Engineer: The target is a tRNA_anti-like protein from a Myxococcales bacterium, or possibly one domain of it. Its site spans several strands and loops, and our minibinder has 83 residues.

Target: MKSWTGMVALLVLALLACKQKPAVKKAPEMKVSAQTLRADYEANEAAADQKYKGKVLEVSGAITAIESDFSDNPVIRLYTGDLMGASARGLSKAEAAKLAKDQRIIIICTGDGELVGSPQLRDCRMP

Starting binder: VPEAVRKSPRGRILIRDLPQAMARQTAYRETLVQIQKAIEDSGDEGEAARLRERQRAITRLGKAEKALIDDLHQQIQDLEAAS

Modelled complex:
Amino acid sequence: MKSWTGMVALLVLALLACKQKPAVKKAPEMKVSAQTLRADYEANEAAADQKYKGKVLEVSGAITAIESDFSDNPVIRLYTGDLMGASARGLSKAEAAKLAKDQRIIIICTGDGELVGSPQLRDCRMP
Amino acid sequence: VPEAVRKSPRGRILIRDLPQAMARQTAYRETLVQIQKAIEDSGDEGEAARLRERQRAITRLGKAEKALIDDLHQQIQDLEAAS
Repeated sequence: MKSWTGMVALLVLALLACKQKPAVKKAPEMKVSAQTLRADYEANEAAADQKYKGKVLEVSGAITAIESDFSDNPVIRLYTGDLMGASARGLSKAEAAKLAKDQRIIIICTGDGELVGSPQLRDCRMP
Repeated sequence: VPEAVRKSPRGRILIRDLPQAMARQTAYRETLVQIQKAIEDSGDEGEAARLRERQRAITRLGKAEKALIDDLHQQIQDLEAAS
């Protein structure tokens, strides 16, 4: 009766196969520009939320401003084709201090819906 | 913005008013971020309902402000094209 030895080996392999990358820093699921984000949200907010909200995105865009929220955390404004812009949140003050207006960047963020014409991005980090 | 637009009387009003409108919109957006966090953190259904009513009111103000910003921006662009 060798079936128990085979079952233990399969269980060990299954446990090793279930050992996945830590969930702390997921690879981006798709690439998108800040302009495309706004265009998709303007066309159909529900469809854009299905496509982007909660997804890890590699976002490209030009910085229009580096702002602070009410808690003094950095908010990076990205050009979207209008004056609303996109809000990118989650960089440290040290990371944001290295950035400048008019700089084109690539940033990895989680989609966070849209507020009044402005796509929101959270948990942003530099690549 | 061309200097001719900046120096014209109509252009000066628009350049004064647009940054103020944008500042109000930033405040509305940040307020909506805070309201959403408060809703998520609420353990009281009555408080959450009041927060959602405020969220709707601020969203209406933000939509009106966006329309104003778009209009002011278009007027600056029209003056620029005419200069």

How do they meet?

Analyst: All structures and binding effects here are model predictions, so experiments might show something different. Binder Leu18, Met22 and Gln25 in helix 2, with Lys66, Ile69 and His73 in helix 3, gather around the target's hydrophobic loop residues Leu83 and Met84. Further along helix 2, Arg29 and Leu32 rest against target Leu115, and Glu30 forms a salt bridge with target Arg89. Each round modifies the baseline, meaning the best design so far.

Engineer: Does V33I/G62A/I69F improve the binder's affinity?

Analyst: No, predicted affinity drops sharply. Binder Ile33 and Ala62 make fuller contact with target Leu115 and Val116 respectively, while Phe69 meets target Leu83 and Met84 as isoleucine does. These contacts don't explain the loss.

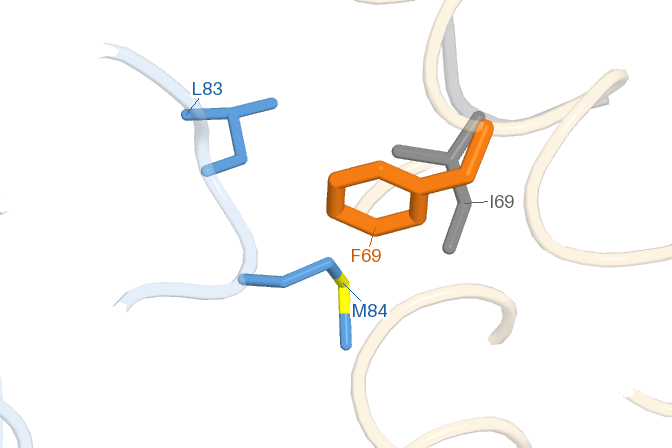
I69F beside target Leu83 and Met84, with the old side chain gray, the new one orange and target residues blue. These views use one predicted model apiece and draw its polar contacts as dashes; the text goes by what most predictions agree on, which may be fewer bonds.

Engineer: Relative to the baseline, is A27K/T31R/L32M/K66N tighter or looser?

Analyst: Much looser in the prediction, with no reliable bound arrangement. In the baseline, binder Leu32 contacts target Leu115, and Lys66 lies against target Met84 and Gly117. A shorter asparagine might lose that reach, but the two new positive charges near target Phe70 could also matter.

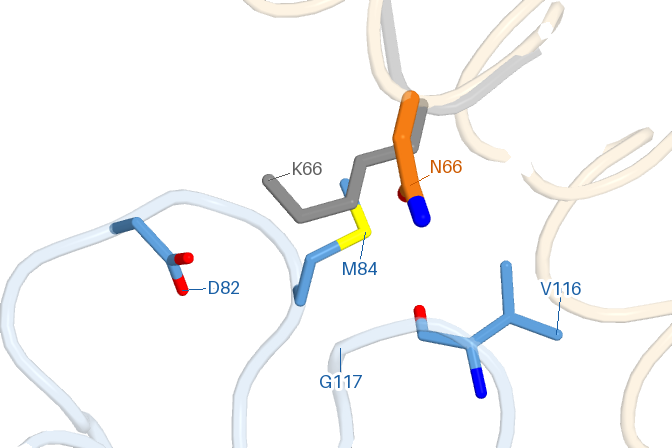
K66N overlaid on the earlier pose, with target Asp82, Met84, Val116 and Gly117.

Engineer: How does T26K/R29E/I69L stack up against the baseline?

Analyst: Far behind on predicted binding. Binder Arg29 sits near the target's positive Arg77 and Arg89, so glutamate looks complementary on paper. Yet the variant has no dependable placement, and the charge reversal can't be separated from the other two substitutions.

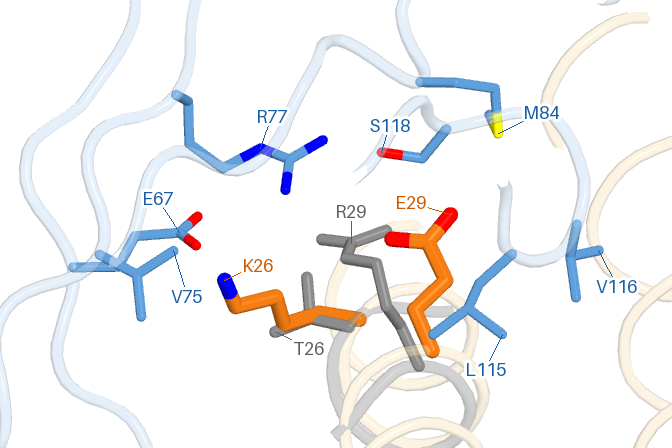
R29E and T26K overlaid on the earlier pose, near target Glu67, Arg77 and Leu115.

Engineer: Where should L32M/K66M/I69L rank?

Analyst: Far below the baseline, as modelled. The original side chains cover target Leu115 and the loop around Met84. All three replacements are hydrophobic, yet no convincing complex emerges, which suggests that greasiness alone is not enough.

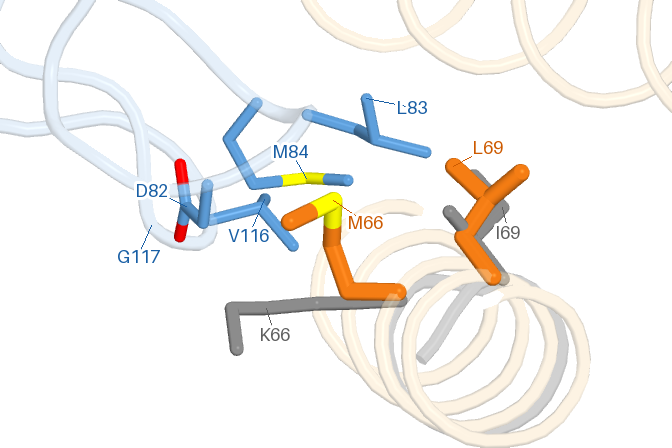
K66M and I69L superimposed on the earlier pose, beside target Asp82, Leu83 and Met84.

Engineer: Does M22Q alone improve affinity?

Analyst: No, computed affinity falls steeply. Binder Met22 lies against target Leu83, and with glutamine the binder has no clear docking position. The two side chains are similar in length, so the likely problem is a polar amide against a hydrophobic leucine.

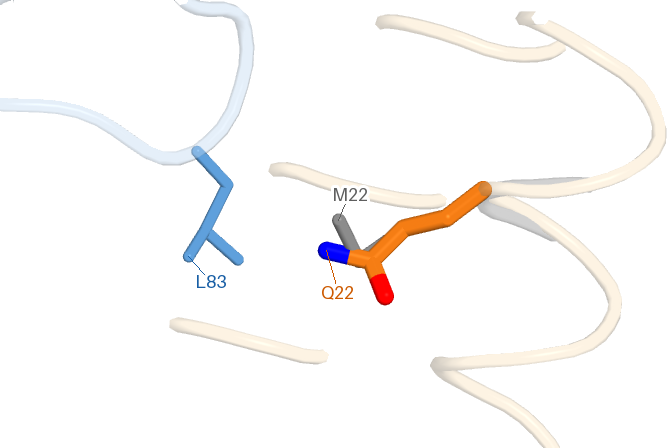
M22Q beside target Leu83.

Engineer: Is M22L/L32F/I69M a tighter or a looser binder?

Analyst: It is predicted to be far looser, and its placement is uncertain. These binder positions normally touch target Leu83, Met84 and Leu115. The substitutions stay nonpolar but alter branching and bulk, so shape may matter, though no single one can be blamed.

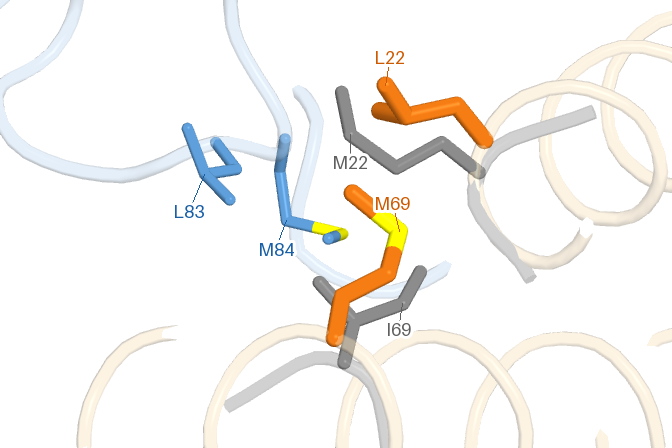
I69M and M22L laid over the earlier pose, with target Leu83 and Met84.

Engineer: How does R29H/V33E/Q34R/K63F compare with the baseline?

Analyst: Its computed binding is far behind. In the baseline, binder Arg29 contacts target Leu115 and Gln34 contacts target Phe70, while Val33 and Lys63 only graze the surface. Without a trustworthy structure for the variant, the cause stays open.

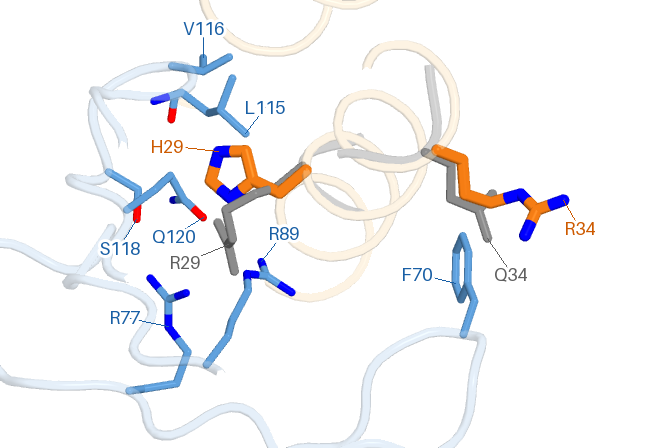
R29H and Q34R overlaid on the earlier pose, near target Phe70, Arg77, Arg89 and Leu115.

Engineer: How should R29V be ranked?

Analyst: About level in predicted binding, so it isn't kept. Valine removes a positive charge near target Arg77 and Arg89 but only brushes Leu115. Elsewhere, binder Met22 gains target Met84, and binder Lys66 trades that residue for a salt bridge with target Asp82. Reduced repulsion may offset lost packing, and arginine appears dispensable here.

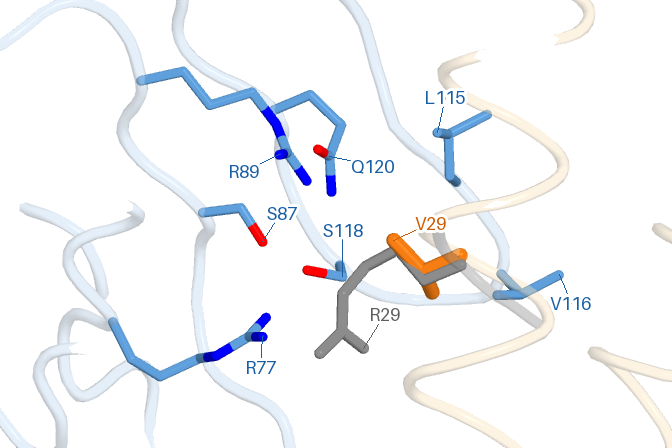
R29V among target Arg77, Arg89, Leu115 and Gln120.

Engineer: Does L18M/Q25N/R29N raise affinity?

Analyst: No, expected affinity drops heavily, and the binder finds no settled position. The original helix 2 residues touch target Leu83, Met84 and Leu115 respectively. Short, polar asparagines may cover that nonpolar surface poorly, though L18M could contribute too.

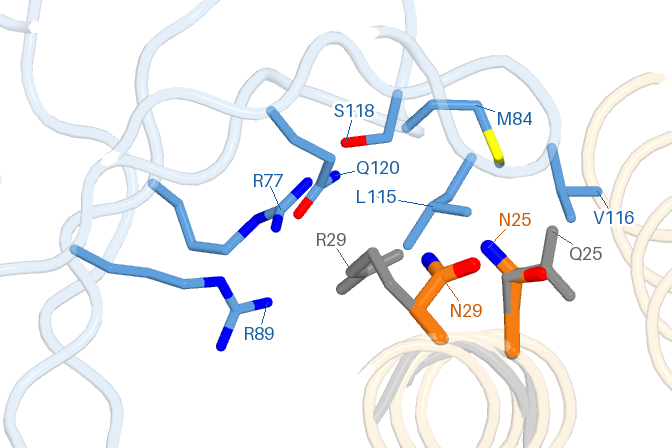
R29N and Q25N superimposed on the earlier pose, near target Arg77, Met84 and Leu115.

Engineer: Is E30D/K66R/I69V tighter or looser than the baseline?

Analyst: Looser, by prediction. Binder Asp30 keeps the salt bridge to target Arg89 and sheds the contact with negative Asp69. Binder Arg66 pairs with target Asp82 and hydrogen-bonds to Ser118 and the Val116 backbone, but approaches the target's positive Arg38. Meanwhile, binder Val69 loses target Leu83, and binder Arg29 loses target Leu115. The added polar contacts may not repay those costs.

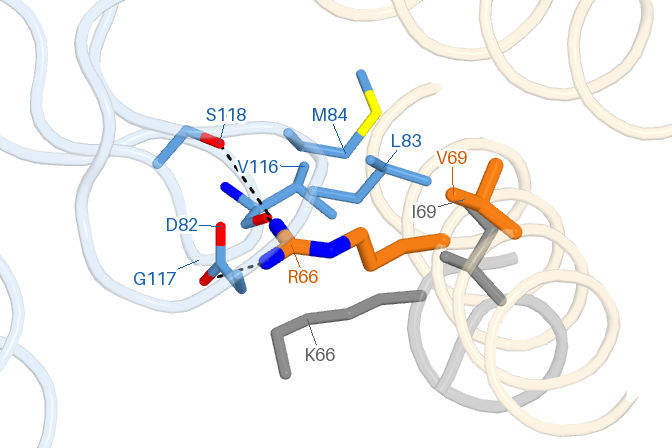
K66R and I69V with target Asp82, Leu83, Met84, Val116 and Ser118.

Engineer: How does R29D/E30R/K63E/I69Y stack up?

Analyst: Far behind in modelled binding, with no credible complex. Binder Glu30 normally pairs with target Arg89, so arginine could turn attraction into repulsion. Two other charge reversals and a bulky tyrosine by target Leu83 and Met84 leave that explanation unproven.

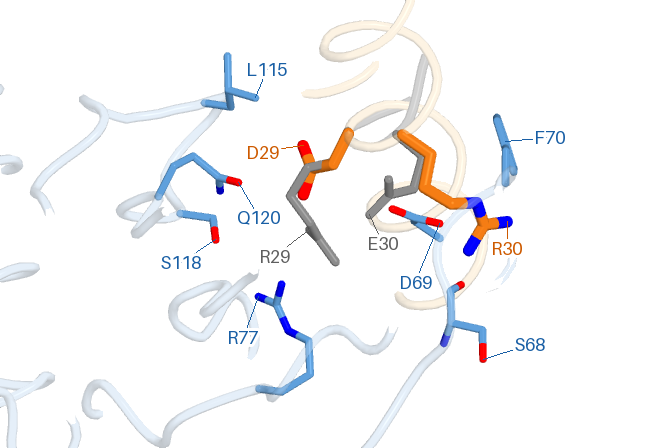
E30R and R29D laid over the earlier pose, near target Asp69, Phe70 and Arg77.

Engineer: Where does M22L/V33D/G62F/I69E rank?

Analyst: Far below the baseline in the prediction, with its binding mode unresolved. Binder Glu69 would put a charge against target Leu83 and Met84, and Phe62 would add a ring where glycine skims target Val116. Either could plausibly hurt.

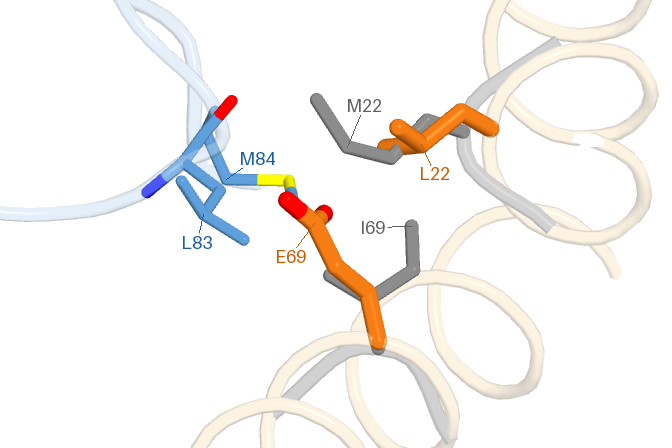
I69E and M22L overlaid on the earlier pose, beside target Leu83 and Met84.

Engineer: Does Q25H/R29N/K63Y/I69R improve affinity?

Analyst: No, predicted affinity is much lower. Binder Ile69 again gives way to a charged residue by target Leu83 and Met84, while the binder's Gln25 and Arg29, partners of target Met84 and Leu115, also change. The new contacts are too uncertain to interpret.

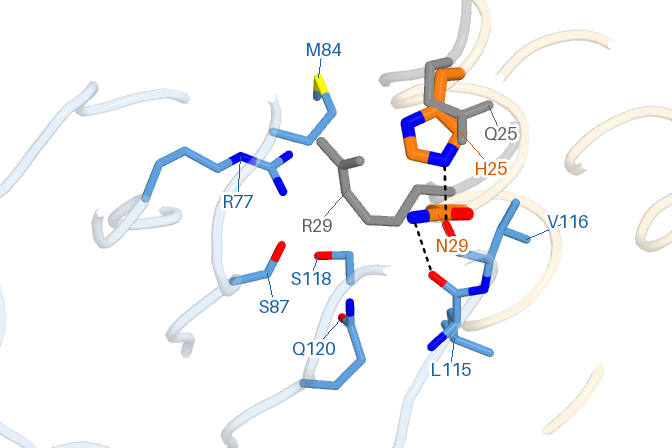
R29N and Q25H near target Arg77, Met84, Leu115 and Val116.

Engineer: Is K37Y tighter or looser?

Analyst: Tighter, as computed, and it becomes the baseline. Binder Lys37 in helix 2 has no steady partner, and tyrosine only grazes target Arg89. Removing a positive charge near that arginine may help. Still, binder Gln25 and Arg29 lose their packing against target Met84 and Leu115, so the contacts don't readily explain the gain.

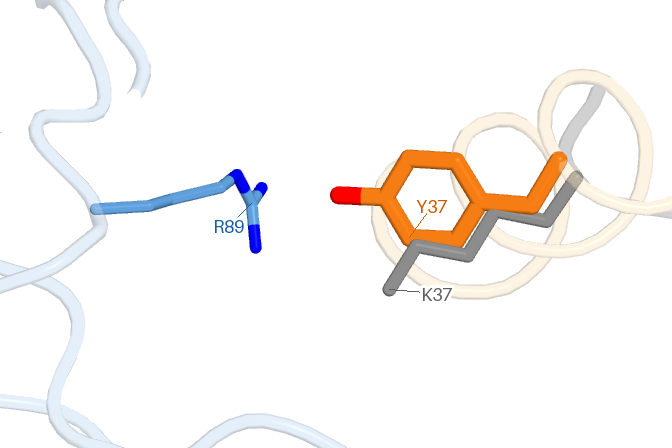
K37Y beside target Arg89.

Engineer: How does I69V fare against this baseline?

Analyst: Far behind on predicted binding. Binder Val69 still touches target Leu83 and Met84, and binder Gln25 even gains a hydrogen bond to the target's Val116 backbone. Valine is one carbon smaller and may fill the space less snugly, but the contacts don't account for so large a loss. The baseline keeps Ile69.

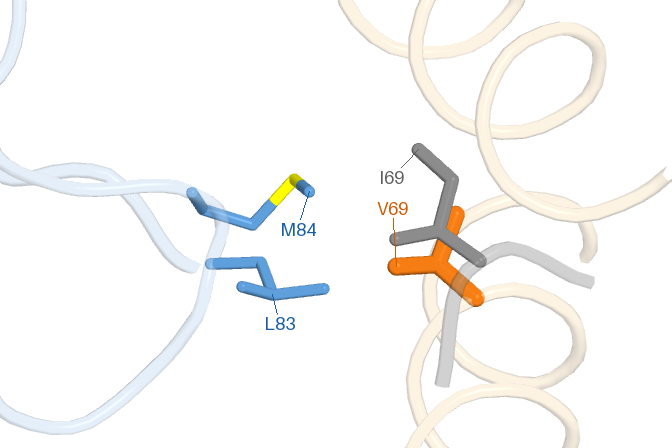
I69V beside target Leu83 and Met84.

Engineer: How should Q25L/T26R/R29I be ranked?

Analyst: Above the baseline in predicted binding, so all three carry forward with K37Y. Binder Leu25 settles against target Met84 and Val116, which glutamine only skims. Binder Arg26 reaches target Met84, whereas threonine just grazes Glu67. Binder Ile29 restores contact with target Leu115 without placing a charge near Arg77 and Arg89. The binder's Gln36 and Tyr37 also gain hydrogen bonds to target Asp112, although its Lys66 and Ile69 lose target Met84. Better hydrophobic matching is a plausible reason, but the credit belongs to the group.

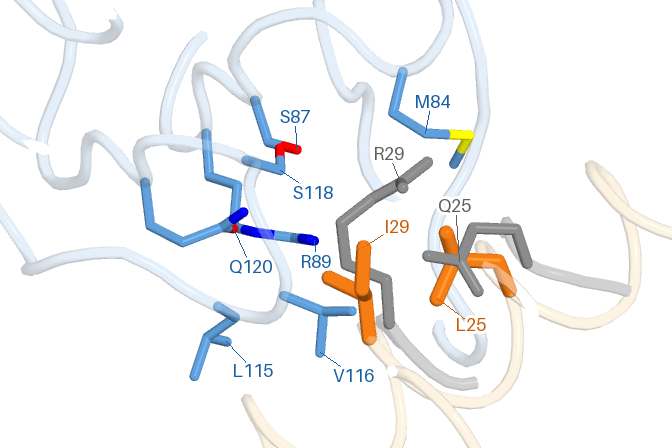
R29I and Q25L with target Met84, Arg89, Leu115 and Val116.

Engineer: Does P2N/E30D/V33R/Q36R improve affinity?

Analyst: Yes, predicted affinity improves, and all four are kept. Binder Asp30 holds the salt bridge to target Arg89 while withdrawing from Phe70 and the like-charged Asp69. Binder Arg33 lies along target Arg89 and Leu115, which valine hardly reaches. Binder Arg36 hydrogen-bonds to the backbone of target Asp112, glutamine's partner too. Both arginines approach positive target residues, Arg89 and Lys53 respectively, so their contacts may outweigh some repulsion. Binder position 2, in a loop, has no steady contact before or after. No substitution is isolated, and E30D also appears in a losing round.

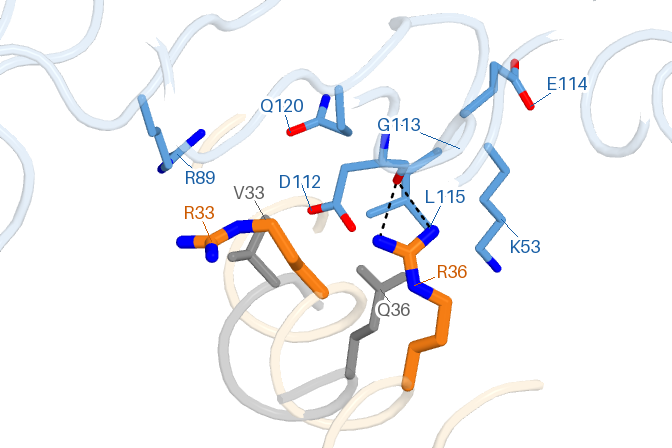
Q36R and V33R with target Lys53, Arg89, Asp112 and Leu115.

Engineer: Which design is best overall?

Analyst: The one carrying P2N/Q25L/T26R/R29I/E30D/V33R/Q36R/K37Y. It is predicted to bind far better than the start, with a confidently modelled interface.

Final binder: VNEAVRKSPRGRILIRDLPQAMARLRAYIDTLRQIRYAIEDSGDEGEAARLRERQRAITRLGKAEKALIDDLHQQIQDLEAAS

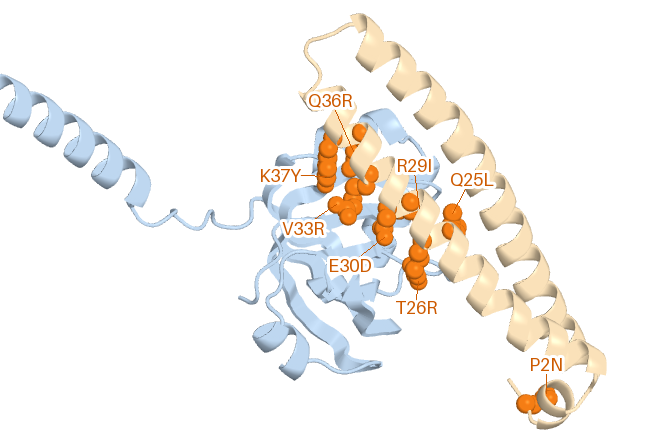
The final complex, with the target pale blue, the binder pale orange and side chains that differ from the start as orange spheres.

Engineer: What does this target want from a binder?

Analyst: The predictions favor a well-fitted hydrophobic stripe along helix 2. Binder Leu18, Met22, Leu25, Ile29 and Leu32 cover target Leu83, Met84, Leu115 and Val116, supported by Lys66 and His73 from the binder's helix 3.

Around that stripe, they favor polar side chains that reach specific partners. In the final model, binder Arg26, Asp30, Glu40 and Lys66 form salt bridges with target Glu67, Arg89, Lys53 and Asp82 respectively. Binder Arg36 and Tyr37 hydrogen-bond to target Asp112, and the binder's long Arg33 adds packing.

They argue against polar glutamine at binder position 22 and smaller valine at 69, each costly alone. Every variant replacing Ile69 falls behind, so it is safest kept, even though it isn't among the final model's steady contacts. Polar replacements at binder position 29 occur only in losing groups, which makes a branched hydrophobic residue the better-supported choice there.